Shaping a nanobody against the GIY-YIG domain of UvrC

The surface this nanobody covers has two parts: a helical face mixing hydrophobic and basic side chains, and a strand whose edge offers backbone hydrogen bonds. It belongs to the GIY-YIG domain of UvrABC system protein C from Thermosipho africanus. None of these binders has been made or tested, so all structures and binding effects are predictions.

Here is the target: EKPGVYIFKNGSEYIYIGKAKNLKRRLNSHFSLKEEKSRLIVEESNSLEVIIVKNEKEALLLEATLIFKHKPKYNI

And here is the starting nanobody: EVQLVESGGGVVQPGGSLRLSCAASGFTSDVYIMYWYRQAAGIERELIAAIYIDDNTYYVDSVKGRFTISRDNSENTMYLQMNSLRAEDTGLYYCARFNIVLAGSSRRNIKIWGQGTLVTVSS

The predicted pose of the binder on its target:
């Protein structure tokens, strides 16, 4: 549907940052009980920010910038 | 206004059953997860059950096989069926909901809590 970046947080702590070509589909995947990492990310988070961008290239660039700046707990 | 209201708590003997309800109102979301937490006196609130967007469920080991989380397709209501209750299940039970709203160019979504409903298991 829409490309963008999503940011899971717990208060001021950055838990996980990801990007998607289709935000709704990717977020549904995170909220499904498919992987332990996804479950932990959602369980540890108390907020989620979603940033819709124009295209996948912009989502990739924004994601990289935010991961570099914030060094989220679950982004290696 | 987003609001979660728990009900169904009460006093029950060991081995008994209770069904808790959590009604959500004033909210529309594209994606959500619902949770049950409990808090015994002097202990931190603990997650005991969750129901995810694909209806998959999670249970902490101490309640597996005894508790069942479910939700009503036609209502914004979640349930916790509690069977074979034990004294250690006594506590304040909270529902929580993590909603995602995908409207606009940027949205901040937060986990919402109910007020709690008391369950006492006493002989």
């Amino acid at each position: 549907e829409k490309p963008g970046v999503y940011i899971f947080k717990n208060g001021s702590e950055y838990i996980y940052i990801g990007k998607a070509k289709n935000l709704k589909r990717r977020l549904n995947s995170h909220f499904s009980l498919k992987e332990e990492k996804s479950r932990l990310i959602v369980e540890e988070s108390n907020s989620l920010e979603v940033i819709i961008v124009k295209n996948e290239k912009e989502a990739l660039l924004l994601e990289a910038t935010l991961i570099f700046k914030h060094k989220p707990k679950y982004n290696i | 206004e987003v609001q979660l209201v728990e009900s169904g708590g009460g006093v029950v003997q060991p081995g008994g059953s209770l069904r808790l309800s959590c009604a959500a109102s004033g909210f529309t979301s594209d994606v959500y997860i619902m949770y049950w937490y409990r808090q015994a006196a002097g202990i931190e609130r603990e997650l005991i059950a969750a129901i995810y967007i694909d209806d998959n469920t999670y249970y902490v080991d101490s309640v597996k096989g005894r508790f069942t989380i479910s939700r009503d397709n036609s209502e914004n209501t979640m349930y916790l069926q509690m069977n074979s209750l034990r004294a250690e299940d006594t506590g304040l039970y909270y529902c929580a909901r993590f909603n995602i709203v995908l409207a606009g160019s940027s949205r901040r979504n937060i986990k919402i809590w109910g007020q709690g409903t008391l369950v006492t298991v006493s002989s």

Initially, the binder's CDR1 and CDR2 loops gather around target F31 and L33, while CDR3 follows the target strand from N46 onward. Each variant is built from, and compared with, the best design so far, the parent sequence. Substitutions are always in the binder.

We begin with F98Q, S105L, S106N and R107H. F98 rests against target S45, S47 and L48, while the others hydrogen-bond to the backbone of target V50 or I52. The result is a predicted loss, with no reliable binding geometry. Polar glutamine may suit the contact with L48 poorly.

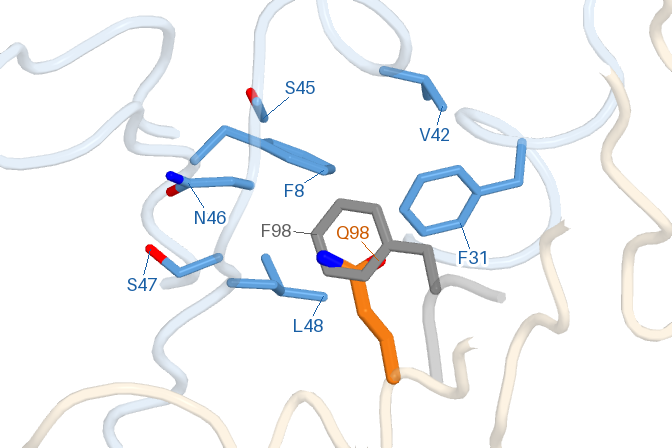
F98Q near target S47 and L48, with the old side chain gray, the new one orange and target residues blue. Here and below, any dashes link polar atoms that lie close in one sampled model; the discussion ignores those that don't recur across predictions.

Y52F and Y58S alter two tyrosines that share target L33, the first also touching F31 and the second R39. Predicted affinity is lower. The binder's placement is uncertain, so contacts cannot tell us why.

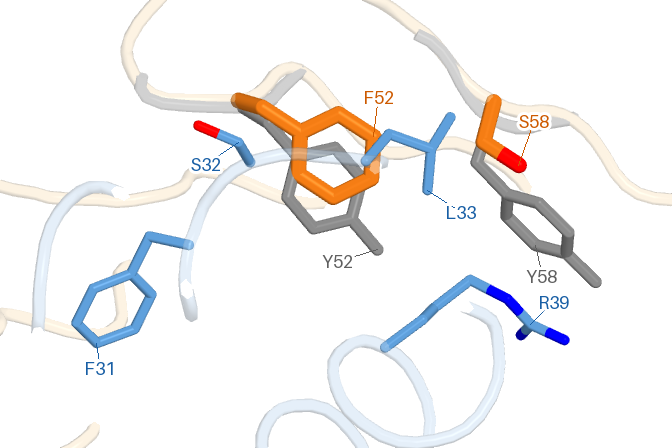
Y52F and Y58S overlaid on the parent pose, near target F31, L33 and R39.

Next come Y52D, S105Y, R107V and N109H. Y52 touches target F31 and L33; the others pair with the backbone of target I52, V50 and L48, respectively. Predicted affinity is about the same, and the parent sequence stays. D52 hydrogen-bonds to the target L33 backbone, and Y105 has no steady partner. V107 and H109 keep their pairing, presumably because it runs through the main chain.

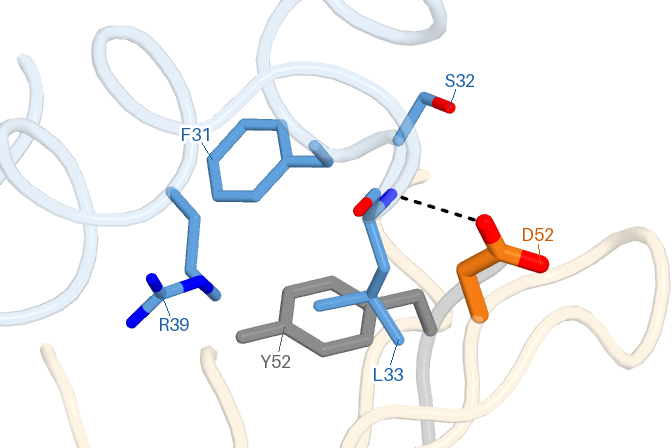
Y52D beside target F31, S32 and L33.

N109L and K111G replace residues paired with the backbone of target L48 and N46. The modelled interface deteriorates, leaving no dependable pose. Glycine's flexibility might loosen this end of the paired strand.

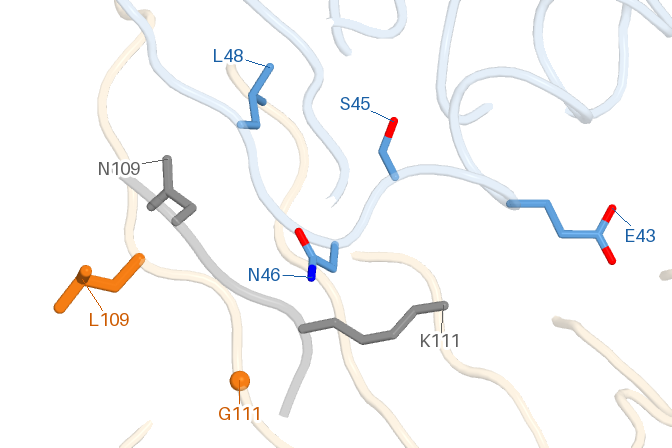
N109L and K111G overlaid on the parent pose, near target N46 and L48.

Now Y52F, beside target F31 and L33, accompanies F98M, beside target S45, S47 and L48. This gives a predicted loss. Both side chains remain hydrophobic, and without a trustworthy structure the cause stays open.

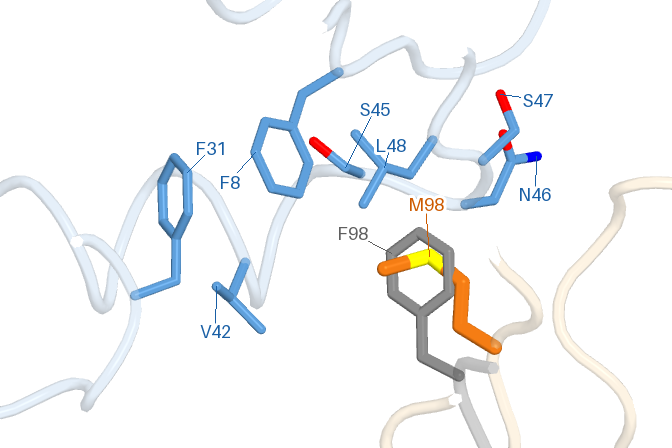
F98M near target S45, S47 and L48.

I53V, N56K, F98L and L102P change residues touching, in turn, target N28, L33, the strand around L48, and K24 with V50. Predicted affinity falls, and the docking is unresolved. One possibility is that the new lysine sits unfavorably near target K34.

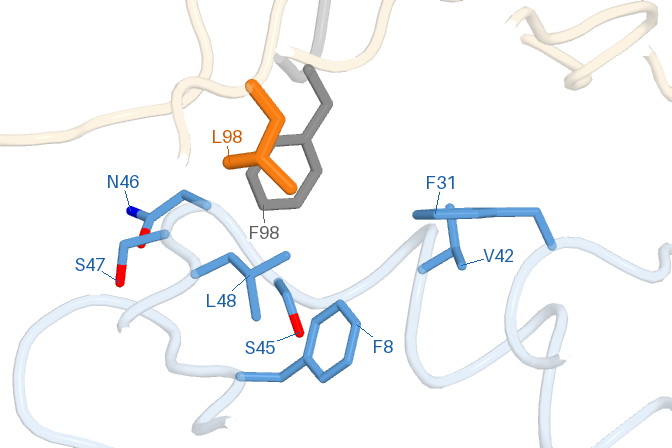
F98L near target F31, S47 and L48.

Consider D30I, Y58R, S106G and R108L. D30 grazes target K24, Y58 meets target L33 and R39, S106 bonds to target V50, and R108 bonds to target S47 near the like charge of K9. We get a predicted loss and no clear pose. Arginine at 58 could be repelled by target R39.

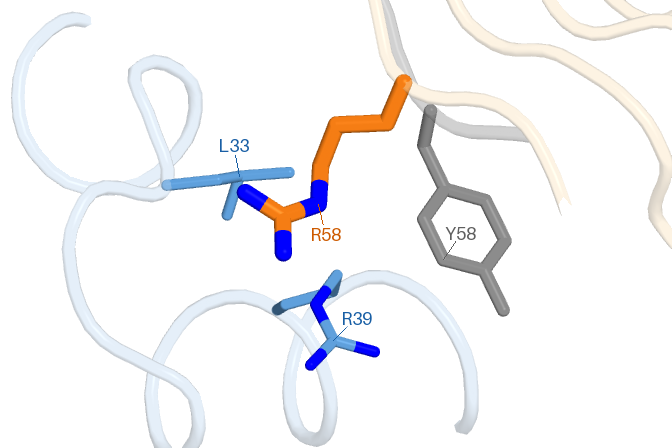
Y58R beside target L33 and R39.

The next variant combines D54Q, F98Y, I100W and S106V. D54 has no steady partner, F98 and I100 share target L48, and S106 bonds to target V50. The modelled interface deteriorates. Larger rings may crowd the surface around L48, though no reliable geometry confirms this.

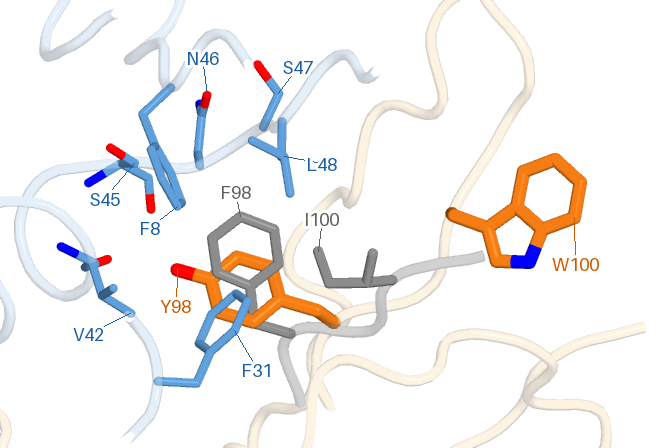
F98Y and I100W overlaid on the parent pose, near target F31 and L48.

N56H and G104S change a contact with target L33 and a faint one with target I52. Predicted affinity holds level, so neither is kept. Both new residues only brush those same partners, suggesting that they contribute little in this pose.

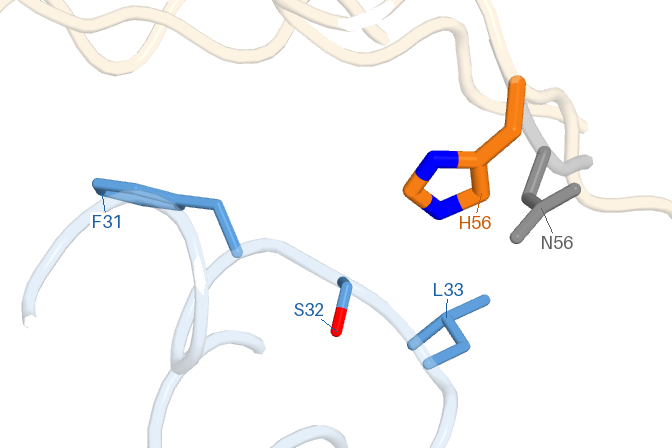
N56H near target S32 and L33.

With Y35W and F98N, we replace a tyrosine grazing target V42 and the ring lying against target S45, S47 and L48. Predicted affinity is lower, and the binder cannot be placed with confidence. As with glutamine, a polar amide at 98 may sacrifice useful packing.

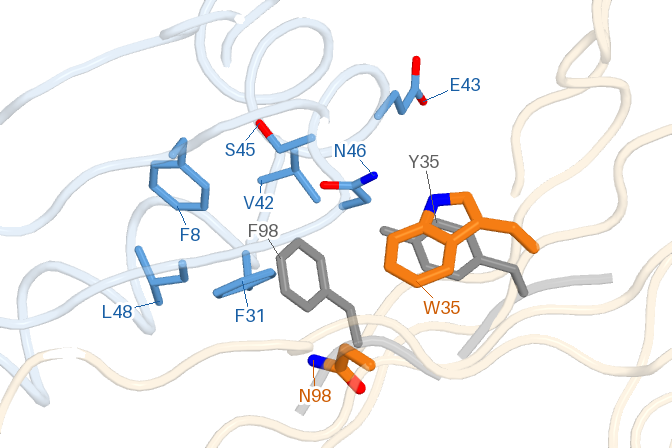
F98N and Y35W near target F31, V42 and L48.

D54R, S106D, R107V and N109F involve one unengaged residue and three that hydrogen-bond to target V50 or L48. A predicted loss follows, without a settled pose. Aspartate at 106 might be repelled by nearby target E49.

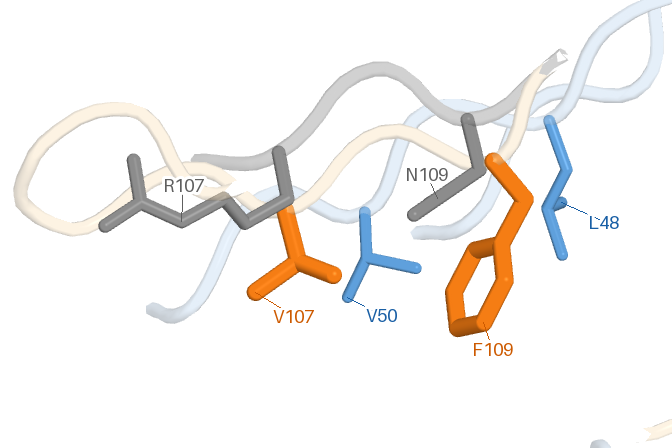
N109F and R107V beside target L48 and V50.

Now take Y52F, D54L, N56D and I110R. Y52 touches target F31 and L33, D54 lacks a steady partner, N56 meets target L33, and I110 skims target N46 and S47. The modelled interface improves, and all four enter the parent sequence. F52 lies against target N28, F31 and S32, and D56 forms a salt bridge with target K34. L54 and R110 add no contacts. The charge pair is a plausible contributor, although no substitution is isolated.

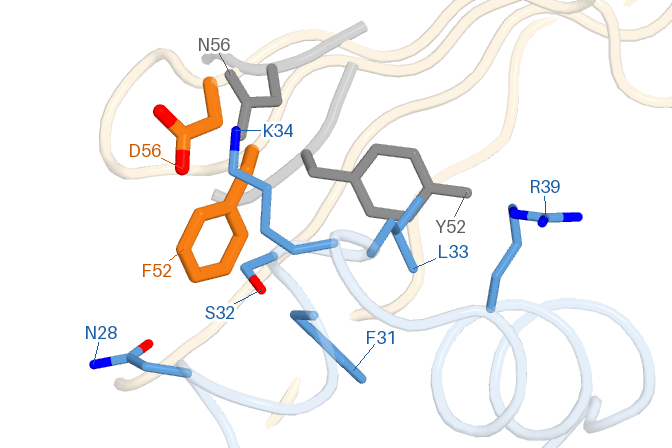
Y52F and N56D near target N28, F31, S32 and K34.

S106N and R110L affect light contacts, the first with target E49 and V50, the second with target N46 and S47. Predicted affinity is far lower, with no credible pose. Such slight contacts do not explain so large an effect.

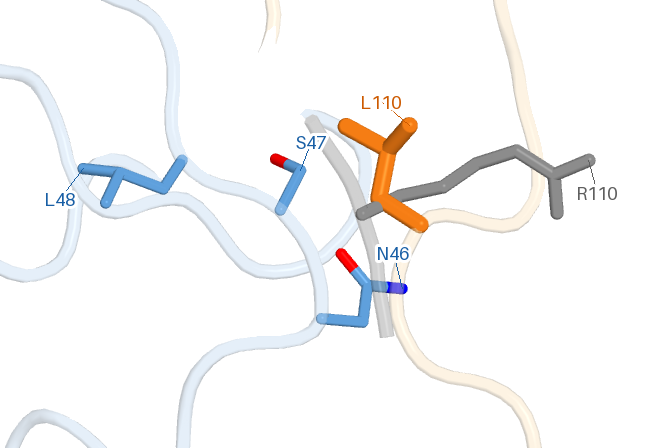
R110L near target N46, S47 and L48.

V31D and D55G replace a valine nestled among target K24, L27, N28 and F31, and an aspartate with no steady contact. The outcome is a predicted gain, and both are carried forward. D31 makes a salt bridge with target K24. The pose shifts, bringing binder I53 against target K24 and L27, while D56 loses its packing against target K34. Matching the lysine's charge probably helps, and glycine may let CDR2 resettle.

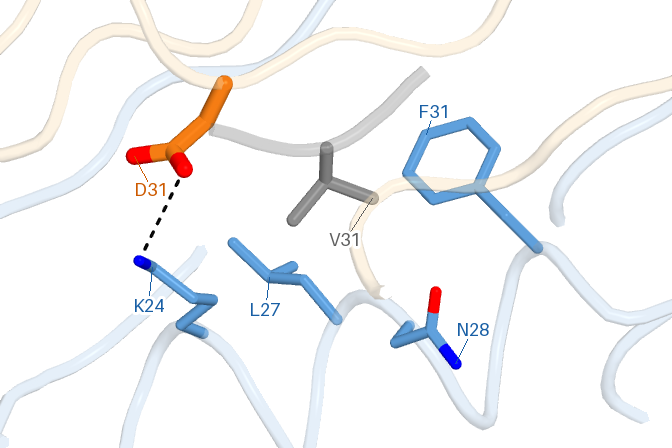
V31D among target K24, L27, N28 and F31.

D56H and L102N come next. In the shifted pose, D56 hydrogen-bonds to target N28 and L102 leans on target I52. The modelled interface deteriorates sharply, and its geometry becomes uncertain. Histidine may fit poorly where the short aspartate meets N28, and asparagine is a poor partner for isoleucine.

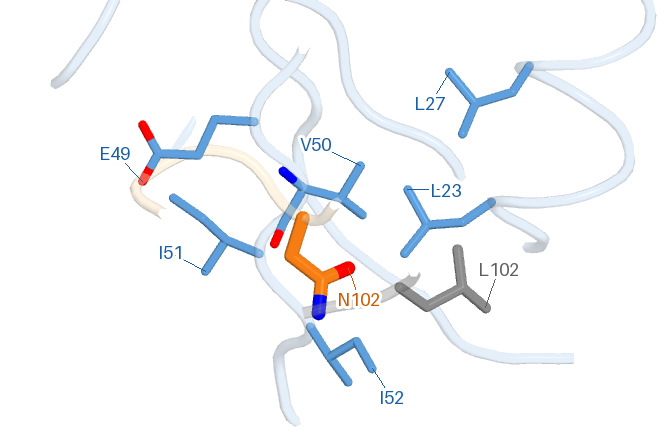
L102N overlaid on the parent pose, near target V50, I51 and I52.

Then we have F52H, D56Q, L102V and G104Y. F52 covers target F31 through L33, D56 bonds to target N28, L102 touches target I52, and G104 pairs with the target V50 backbone. The predicted loss is large, with no well-defined complex. A bulky tyrosine could disturb the strand pairing, or glutamine could overreach N28.

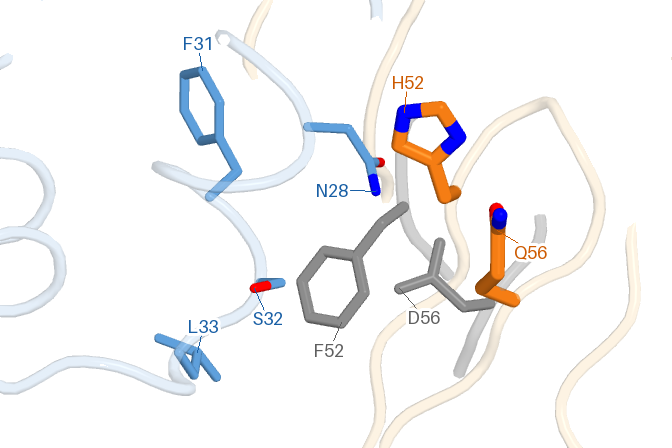
F52H and D56Q overlaid on the parent pose, near target N28, F31 and L33.

D31E, Y35D, L54P and I100T span all three loops. D31 pairs with target K24, L54 touches K24 and bonds through its backbone to target N28, and Y35 and I100 meet target F31, the tyrosine only lightly. Predicted affinity drops steeply, and no convincing pose emerges. Proline may distort the backbone facing N28, while polar residues at 35 and 100 may cover F31 poorly.

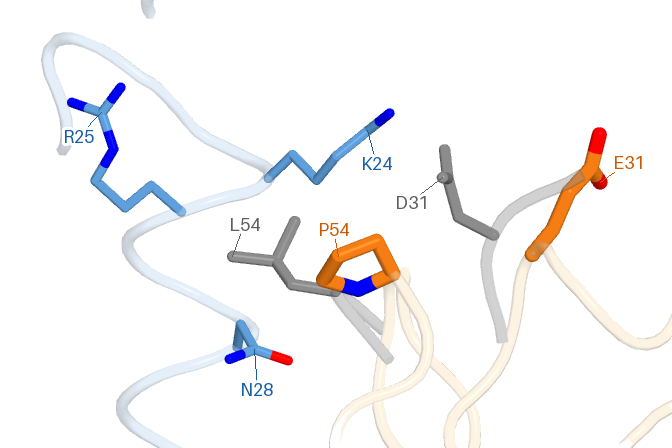
L54P and D31E overlaid on the parent pose, near target K24, R25 and N28.

Now consider Y58S, F98L, L102P and A103V. Y58 touches target L33, and F98 meets target F31 and N46 through L48. L102 and A103 both touch target I52, with A103 also paired to the target V50 backbone. Predicted affinity is higher, and all four join the parent sequence.

The pose shifts again. S58 hydrogen-bonds to the target L33 backbone, L98 retains target S47 and L48, and P102 only skims the strand. V103 keeps the backbone pairing and lies against target E49 and I51, while binder Y35 and L47 gain packing with target V42. Valine's preference for strands may help. The other three substitutions all appeared in earlier predicted losses, so their effects probably depend on the surrounding sequence.

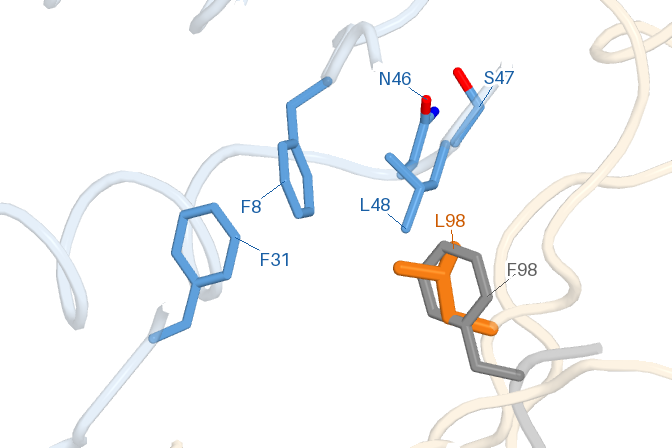
F98L near target F31, N46, S47 and L48.

S106P and R110P replace a serine that hydrogen-bonds to target E49 through both backbone and side chain, and an arginine resting on target N46. A large predicted loss results. P106 has no steady contact, P110 only grazes N46, and binder G104 loses its bond to E49. Proline lacks both a backbone NH and a hydroxyl, which likely undoes this network.

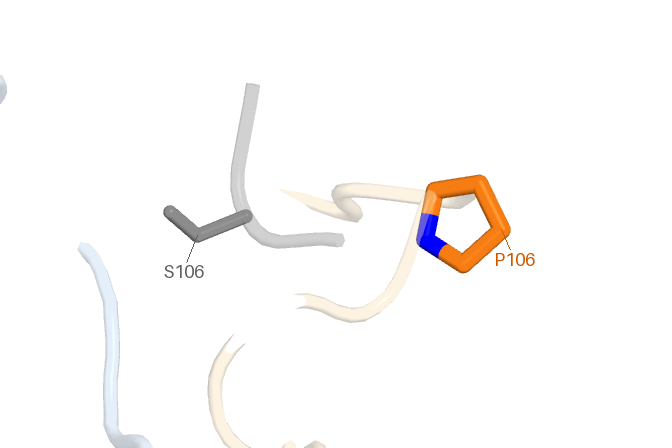
S106P, with the parent binder overlaid on the variant's pose.

The best design is therefore the variant that added Y58S, F98L, L102P and A103V, retaining V31D, Y52F, D54L, D55G, N56D and I110R. Its predicted binding is far better than at the start, with moderate confidence in the modelled interface.

Its sequence is: EVQLVESGGGVVQPGGSLRLSCAASGFTSDDYIMYWYRQAAGIERELIAAIFILGDTSYVDSVKGRFTISRDNSENTMYLQMNSLRAEDTGLYYCARLNIVPVGSSRRNRKIWGQGTLVTVSS

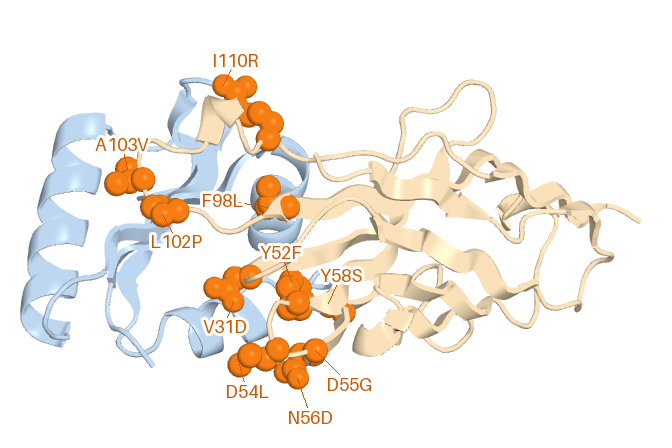
The final complex, with the target pale blue, the binder pale orange and side chains that differ from the start as orange spheres.

So what does this target want? On the helical face, the predictions favor an aspartate at binder position 31 opposite target K24, hydrophobic side chains at 52 to 54, and hydrogen bonds from 54 to 56 to target N28. Binder S58 bonds to target L33, while Y35 and framework L47 cover target V42.

Along the strand, they favor aliphatic residues at binder 98 and 100 against target L48, with backbone pairing from V101, V103 and K111, and hydrogen bonds from G104 and S106 to target E49. They disfavor variants with polar amides at 98, prolines at 54, 106 or 110, or added positive charge near target K34 and R39. Because the substitutions always come in groups, each preference is an inference, best applied with the neighboring residues in mind.